# Mutations of a nanobody against a MoaD/ThiS family protein

The target is a MoaD/ThiS family protein from Bacteroidota, a family of small sulfur carriers. The site considered here sets a mixed chemical problem. Exposed aromatic and aliphatic side chains sit close to a lysine, a glutamate and a loop rich in proline and serine. A binder must cover the nonpolar surface while giving the charged and polar groups suitable partners. The structures and the outcomes below are all computed; none is measured.

Target sequence: MKIHVYARLKDYFQPEFEVAGEHVRNTDELKALLLTLNDKAGEILSSCRFAVEEGFIDNEFKLNEYDTVVIIPPSSGG

Starting nanobody sequence: QVQLQESGGGLVQAGGSLRLSCAASGSTDSIDLMGWYRQAPGKEREFVAGILTSGFTHYADSVKGRFTISRDNDTVYLQMNSLKPEDTAVYYCAANTDPDFEDEESYDYWGQGTQVTVSS

Predicted starting complex, target first:
Amino acid sequence: MKIHVYARLKDYFQPEFEVAGEHVRNTDELKALLLTLNDKAGEILSSCRFAVEEGFIDNEFKLNEYDTVVIIPPSSGG
Amino acid sequence: QVQLQESGGGLVQAGGSLRLSCAASGSTDSIDLMGWYRQAPGKEREFVAGILTSGFTHYADSVKGRFTISRDNDTVYLQMNSLKPEDTAVYYCAANTDPDFEDEESYDYWGQGTQVTVSS
């Protein structure tokens, strides 16, 4: 599973990387896996939007291990 | 700094196609999002389409299914099919250091625009 992160998520992860995605079926499971990679990312991950080729997704979307997932933190006013 | 140069505009009959290009040059490493806005005479500038460095795309509802945005390195293309007179506008390439597709004020860099005219 290929991951792209943007904005402030680059403080916690490389801009592009791969994870073992065979057990990642939804965005909650993806967040849990990402927290094993960086346990300081919990707060920012809780407010992110997730997207695949089809568009923005929620936790009901079924991920597969070959998906490319884009993770976008919220834009914040200054 | 980043410079954006649009090309490919012109006059086309309704139902026709055009392909716009936007080449980015300069310090492009921080650009996460490139996209297209358009402004018809007497109207506000509006979002058309955008693409992230990952290849993720987002479209305005008015162009979805007719327009396709794509990217090759620092060059972004807009394939415009089934053009309508309502698509007549100046098309601006824009670049954003953040992934905020429809937040016009967040875009840091803008091209000079290219005219698209769709005759009926």

Numbering is sequential along each chain, not an antibody scheme. On the target, His4, Glu16, Ala51, Val70 and Ile72 lie in strands, Lys10 in a helix, and Tyr6, Ala7, Gly55, Phe56 and Pro73 to Ser75 in loops. In the starting nanobody, Asp32 in CDR1 forms a salt bridge with target Lys10. Leu52, Thr53, Ser54 and Phe56 in CDR2 cover Tyr6, His4 and the region around target Phe56, while Pro99 in CDR3 rests on Tyr6, Ala7 and Ile72. This nanobody is the first running best.

## D98S and P99A

Both mutations fall in CDR3. Asp98 comes only marginally near target Ala7, whereas Pro99 packs against Tyr6, Ala7 and Ile72. The double mutant is predicted to strengthen binding and becomes the running best. Ala99 keeps only Tyr6, and Ser98 remains marginal, but contacts appear elsewhere: Asp32 hydrogen-bonds to the backbone of Ala7, Leu52 reaches Ile72, and His58 meets target Phe56. Perhaps the smaller alanine lets neighbouring residues settle closer, though the two mutations cannot be separated.

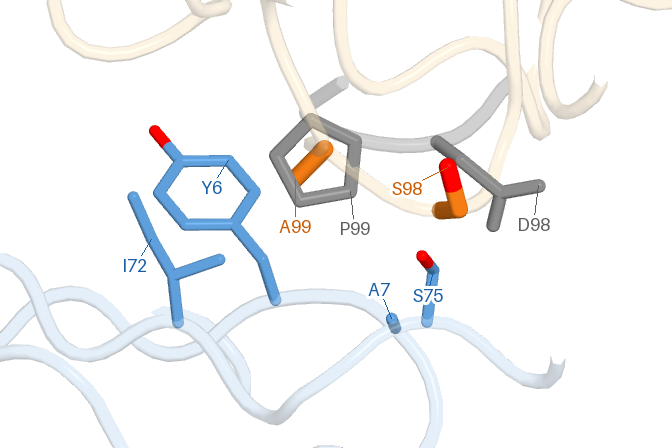
D98S and P99A, with the old side chains in gray, the new ones in orange and target residues Tyr6, Ala7, Ile72 and Ser75 in blue. Only one of the repeated predictions is pictured each time, with dashes for its possible hydrogen bonds; the description keeps to bonds found in a majority of the models.

## L52M and F101Y

Leu52 in CDR2 lies against target Tyr6 and Ile72, and Phe101 in CDR3 stacks its nonpolar bulk on target Phe56. L52M offers a more flexible nonpolar chain; F101Y adds a hydroxyl to the ring. By the model, this mutant is far less likely to bind, and the running best stands. Neither new side chain is placed with confidence, so the contacts cannot say which mutation does the harm.

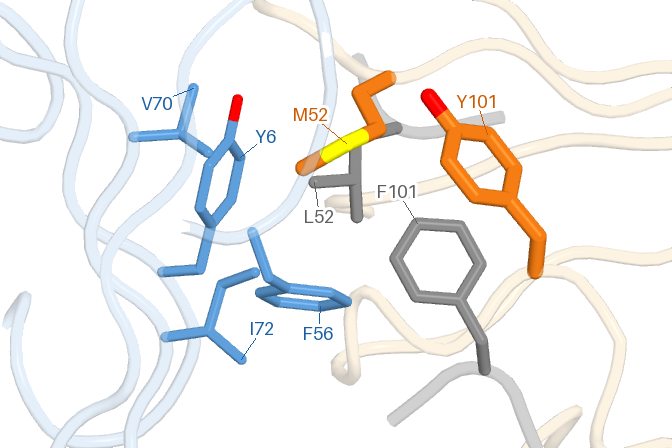
L52M and F101Y, shown with target residues Tyr6, Phe56, Val70 and Ile72.

## D32E

Asp32 in CDR1 packs against Tyr6, hydrogen-bonds to the backbone of Ala7 and pairs its negative charge with Lys10. D32E keeps the charge but lengthens the side chain. The mutation is predicted to weaken binding, so the running best is unchanged. Glu32 retains all three interactions, yet Leu52 loses Ile72, and the hydrogen bonds from Thr53 and from the Ser54 backbone to Tyr6 disappear, while the binder's Phe56 gains Val70. The extra length may disturb the neighbouring CDR2 contacts.

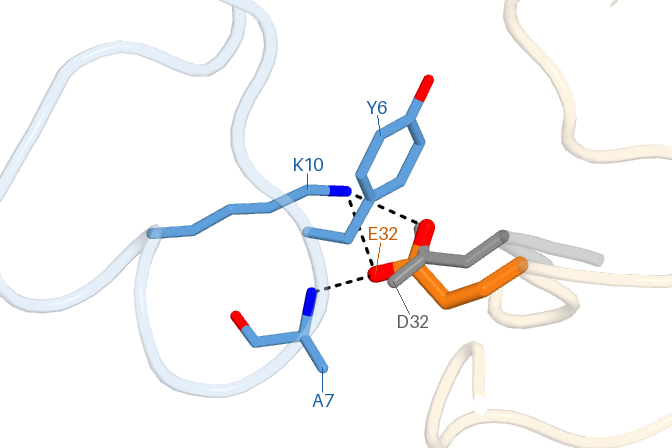
D32E, shown with target residues Tyr6, Ala7 and Lys10.

## D32Y

Here the same aspartate, with its salt bridge to Lys10 and its contacts to Tyr6 and Ala7, gives way to a large, neutral aromatic residue. Predicted affinity decreases sharply, and the mutation is not carried forward. The model finds no reliable position for Tyr32. A likely factor is that tyrosine has no negative charge to offer the lysine.

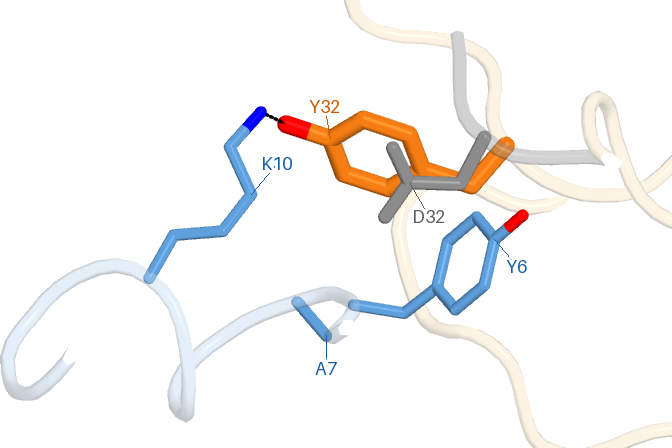
D32Y, shown with target residues Tyr6, Ala7 and Lys10.

## F101Q

F101Q replaces the CDR3 phenylalanine that packs on target Phe56 with a polar amide. This single mutation is predicted to destabilize the complex severely, leaving the running best in place. Gln101 has no trustworthy placement at the interface. Glutamine probably makes a poor substitute for an aromatic ring facing another aromatic ring.

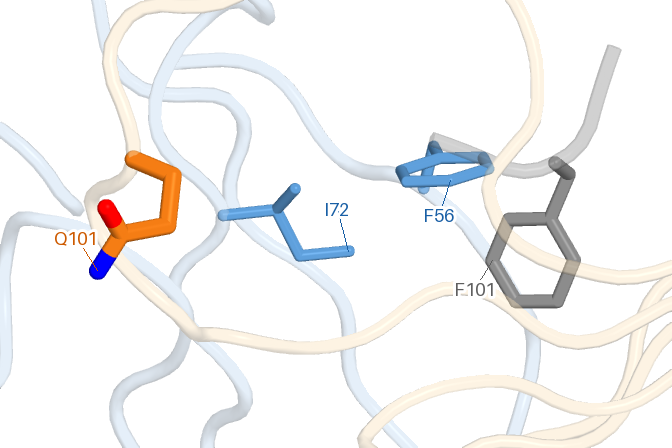
F101Q, laid onto the earlier design's pose, with target residues Phe56 and Ile72.

## D100Q

Asp100 in CDR3 hydrogen-bonds to target Ser75 and packs against it. D100Q exchanges the acid for a longer, uncharged amide. Predicted affinity increases greatly, and this mutant is the new running best. Gln100 still packs on Ser75, but its side chain now hydrogen-bonds to the backbone of Pro73. A neutral polar group may suit this uncharged loop better than a carboxylate does.

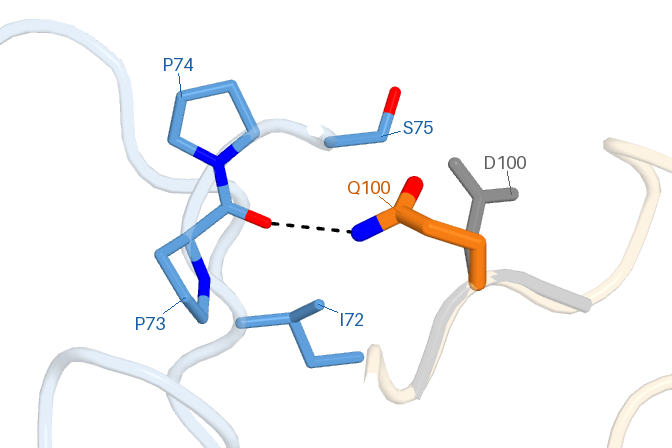
D100Q, shown with target residues Ile72, Pro73, Pro74 and Ser75.

## S54L

Ser54 in CDR2 packs on His4 and hydrogen-bonds to Tyr6 through both its side chain and its backbone. S54L gives up the hydroxyl for a branched nonpolar chain. The model rates this mutant more likely to bind, and the mutation is carried forward into the running best. Leu54 packs on both His4 and Tyr6 and keeps the backbone hydrogen bond; the binder's Phe56 also reaches Val70, while Thr53 loses its hydrogen bond to Tyr6. Added nonpolar contact plausibly outweighs the lost polar ones.

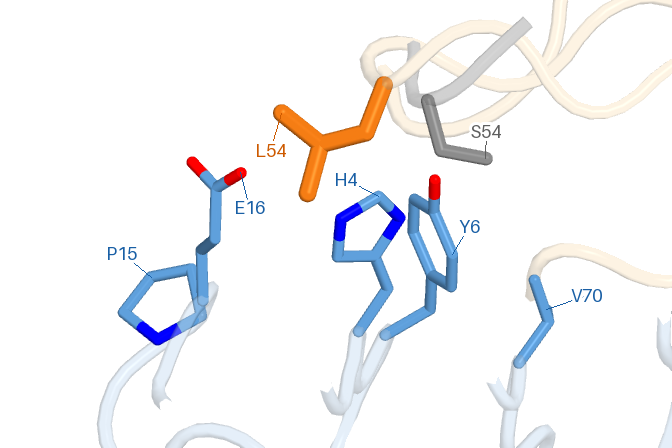
S54L, shown with target residues His4, Tyr6, Pro15, Glu16 and Val70.

## L54H and H58M

Both mutations are in CDR2. Leu54 covers His4 and Tyr6, with a backbone hydrogen bond to Tyr6, and His58 packs on target Phe56. L54H brings in a polar ring, and H58M a flexible nonpolar chain. Together they are predicted to weaken binding strongly, and the running best remains. His54 gains side-chain hydrogen bonds to His4 and Tyr6 but no longer packs on Tyr6; Met58 only grazes target Phe56, and the binder's Phe56 loses Val70. Reduced nonpolar contact may explain the drop, although the share of each mutation is unknown.

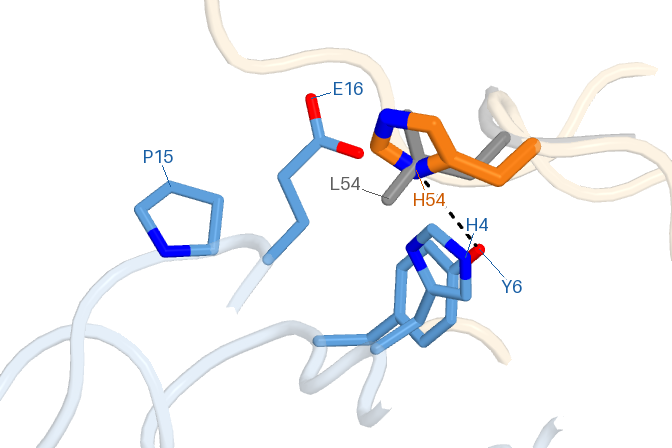
L54H, from the double mutant, shown with target residues His4, Tyr6, Pro15 and Glu16.

## D32N

D32N keeps nearly the size of Asp32 but removes the charge that pairs with Lys10. The aspartate also packs on Tyr6 and hydrogen-bonds to the backbone of Ala7. By the model, the mutant is much less likely to bind, and it is set aside. Asn32 still packs on Tyr6 and hydrogen-bonds to Lys10, but the salt bridge and the Ala7 interaction are gone. With size so similar, the missing charge is the likeliest cause.

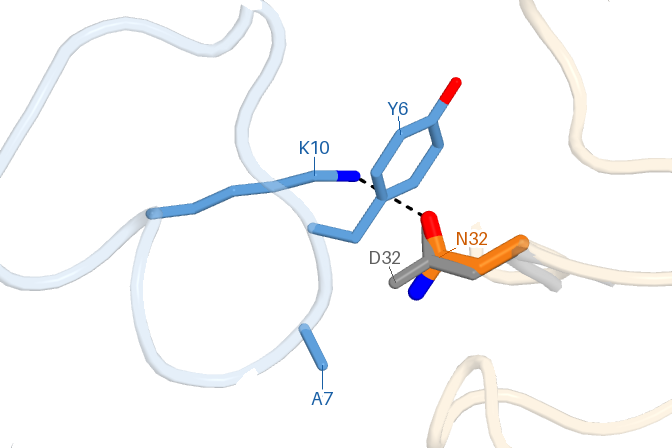
D32N, shown with target residues Tyr6, Ala7 and Lys10.

## F56L and T97L

The binder's Phe56, in CDR2, packs on target Ala51, Gly55, Phe56 and Val70. Thr97, in CDR3, makes only a slight approach to Ala7. F56L swaps the ring for a smaller aliphatic chain, and T97L swaps a polar side chain for a nonpolar one. Predicted affinity falls steeply, and neither mutation is kept. Since the model settles on no dependable pose for either leucine, this pair alone does not reveal the source of the loss.

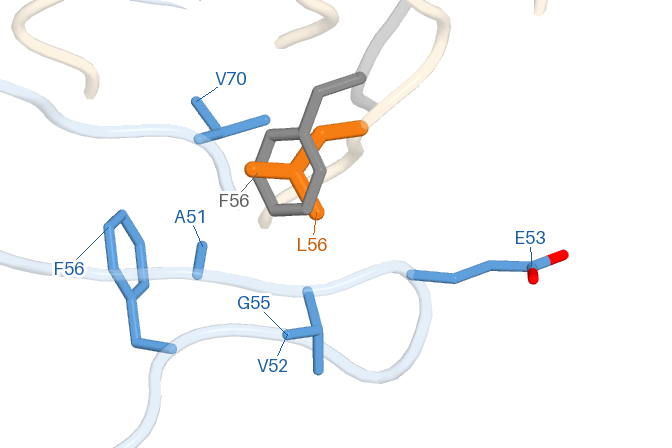
F56L, from the double mutant, shown with target residues Ala51, Val52, Glu53, Gly55, Phe56 and Val70.

## L52F and F101R

Leu52 packs on Tyr6 in the running best, and Phe101 on target Phe56. L52F introduces an aromatic ring in CDR2, while F101R puts a positive charge in CDR3 where a ring had been. The pair is predicted to destabilize the complex badly, so the running best holds. Both new side chains lack a confident position. Arginine's charge is probably unwelcome against target Phe56, but any part played by L52F remains unresolved.

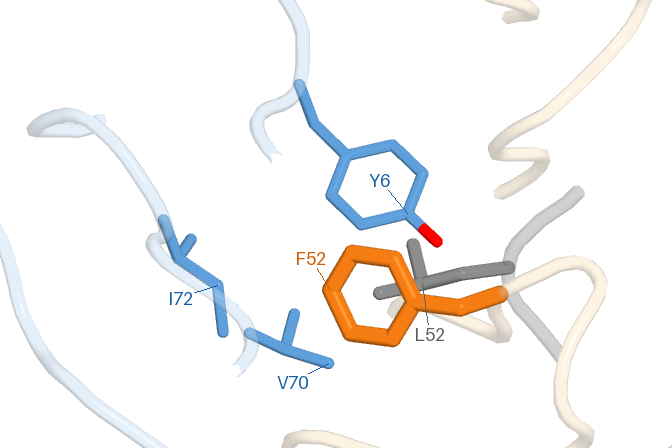
L52F, from the double mutant, shown with target residues Tyr6, Val70 and Ile72.

## T28I and E104P

Thr28 in CDR1 and Glu104 in CDR3 have no steady contact with the target. T28I makes the first nonpolar; E104P removes a charge and introduces a rigid residue. Predicted affinity is essentially unchanged, and the running best is retained. Ile28 and Pro104 make no steady contact either, which fits the neutral result.

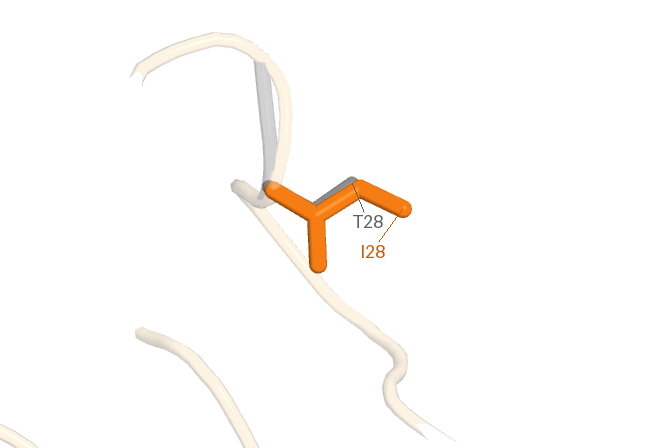
T28I, from the double mutant, with no target residue close enough to be drawn.

## E104P

This mutant carries E104P alone, again starting from a glutamate without a lasting target contact. The model sees no appreciable change in binding, and the mutation is not adopted. Pro104 also stays clear of the target, so the lost charge appears to matter little here.

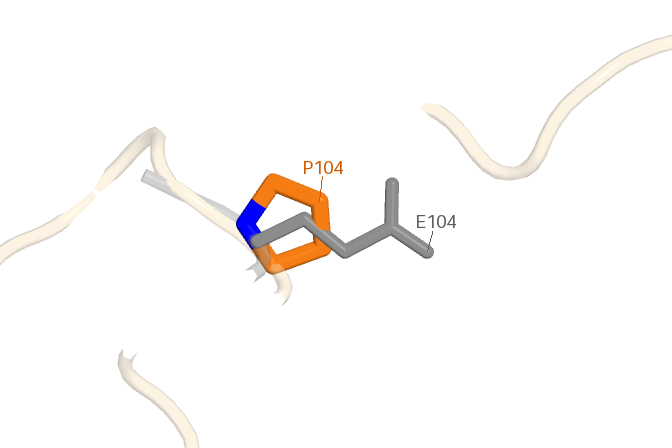
E104P, with no target residue close enough to be drawn.

## T28I

T28I is now tested by itself, at a CDR1 position that makes no steady contact with the target. Binding is predicted to stay about the same, and the running best does not change. Ile28 gains no steady contact, so its greater nonpolar character finds no evident use.

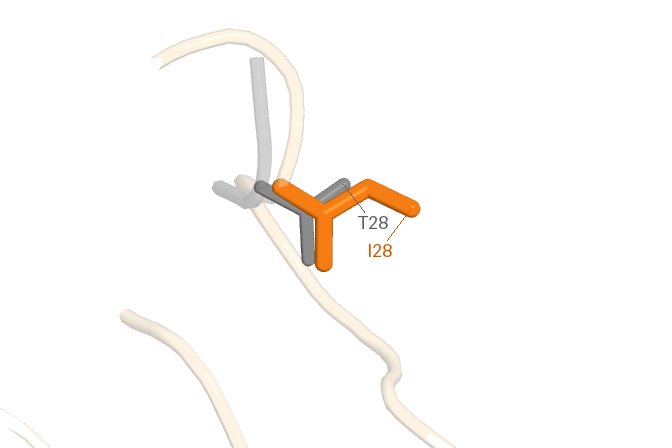
T28I, with no target residue close enough to be drawn.

## D32W and A99W

D32W replaces the aspartate that contacts Tyr6, Ala7 and Lys10, and A99W replaces the small CDR3 alanine that packs on Tyr6. Both positions receive a large aromatic side chain. The double mutant is predicted to weaken binding drastically and is dropped. Neither tryptophan is confidently placed. Loss of the charge at position 32 is a likely contributor, but the effect of A99W cannot be isolated.

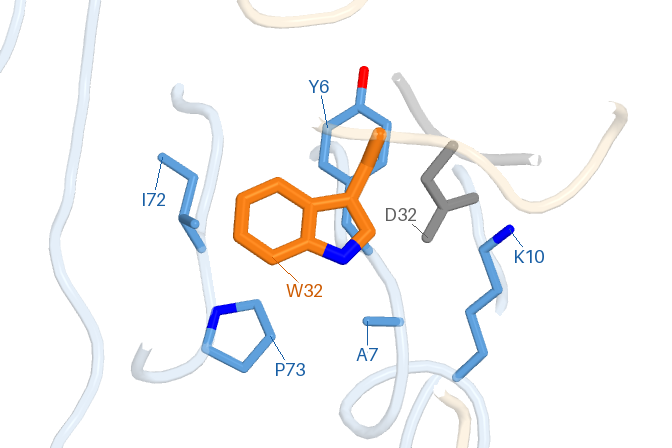
D32W, from the double mutant, shown with target residues Tyr6, Ala7, Lys10, Ile72 and Pro73.

## D32E and A99G

D32E again lengthens the acid that pairs with Lys10, this time alongside A99G, which strips the methyl group from the alanine packed on Tyr6. By the model, the mutant is far less likely to bind, and the running best stays. No confident pose emerges for either new residue. D32E alone is also unfavorable in an earlier background, but how much A99G adds is uncertain.

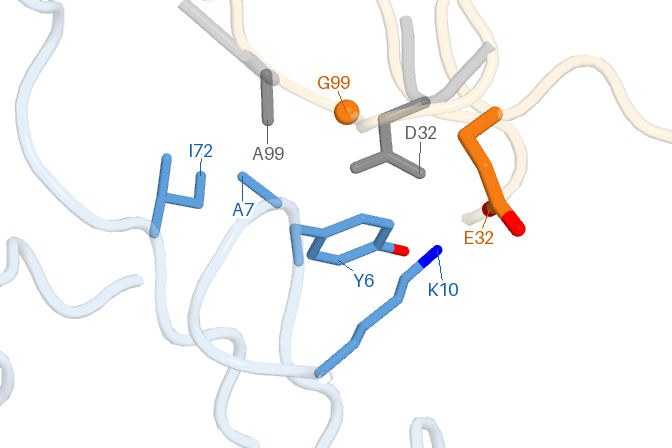
D32E and A99G, shown with target residues Tyr6, Ala7, Lys10 and Ile72.

## F56L

F56L stands alone here, replacing the CDR2 ring that packs on target Ala51, Gly55, Phe56 and Val70. It is predicted to destabilize the complex strongly, and the running best is kept. Leu56 makes only marginal contact with Ala51, Val52, Glu53 and Val70, and His58 loses its packing on target Phe56. The smaller, non-aromatic chain probably fills this surface poorly. This mutation alone is enough for a large predicted loss, although any contribution from T97L in the earlier pair stays unknown.

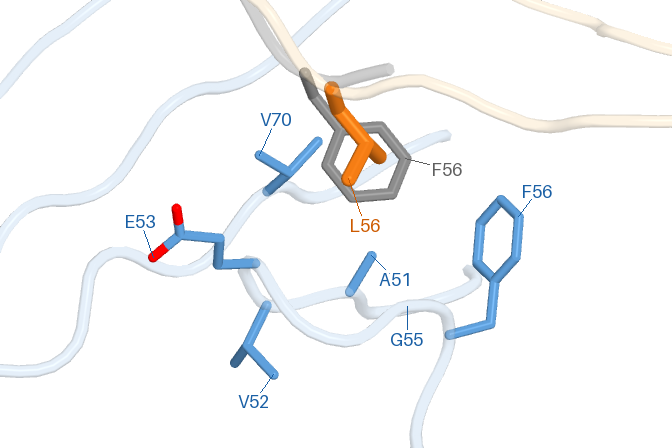
F56L, shown with target residues Ala51, Val52, Glu53, Gly55, Phe56 and Val70.

## The overall best design

The best design is the S54L mutant, which also carries D98S, P99A and D100Q. It is predicted to bind far more strongly than the starting nanobody, and its modelled interface is confident.

Final nanobody sequence: QVQLQESGGGLVQAGGSLRLSCAASGSTDSIDLMGWYRQAPGKEREFVAGILTLGFTHYADSVKGRFTISRDNDTVYLQMNSLKPEDTAVYYCAANTSAQFEDEESYDYWGQGTQVTVSS

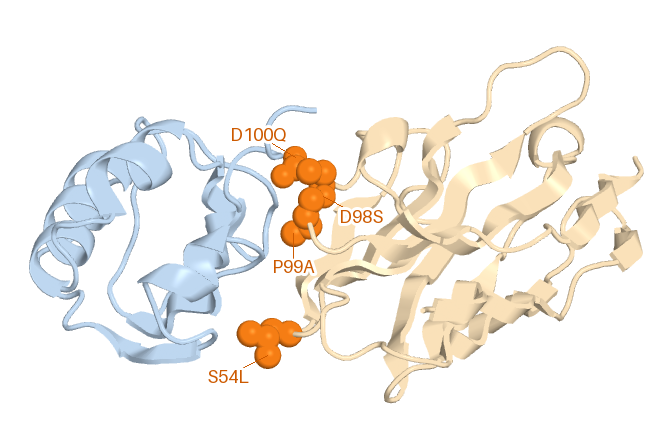
The whole final complex, with the target in pale blue, the binder in pale orange and the side chains that differ from the start as orange spheres.

## What this target wants from a binder

The predictions favor a short acid at binder position 32, facing target Lys10, Tyr6 and the backbone of Ala7. Glutamate alone is worse, asparagine and tyrosine alone are much worse, and tryptophan fails in a pair. Both negative charge and length therefore seem to matter.

Phenylalanine is favored at binder positions 56 and 101, around target Phe56. Leucine at 56 and glutamine at 101 are each strongly unfavorable alone; tyrosine and arginine at 101 appear only in failing pairs. At position 54, leucine improves on serine by covering His4 and Tyr6, while histidine's poor showing is clouded by H58M.

Opposite the Pro73 to Ser75 loop, neutral glutamine at position 100 is favored over aspartate. Alanine at 99 belongs to a favorable pair with D98S, but the glycine and tryptophan mutants also change position 32, so the size preference there is tentative. Leucine at 52 contacts Tyr6, yet its replacements are tested only beside changes at 101. Positions 28 and 104 tolerate the mutations tried and offer little apparent leverage.

Overall, the predictions favor keeping the acid opposite Lys10, preserving aromatic packing around target Phe56, and extending nonpolar cover over His4 and Tyr6. They advise against removing that charge, shrinking the ring at position 56 or placing a polar amide at position 101.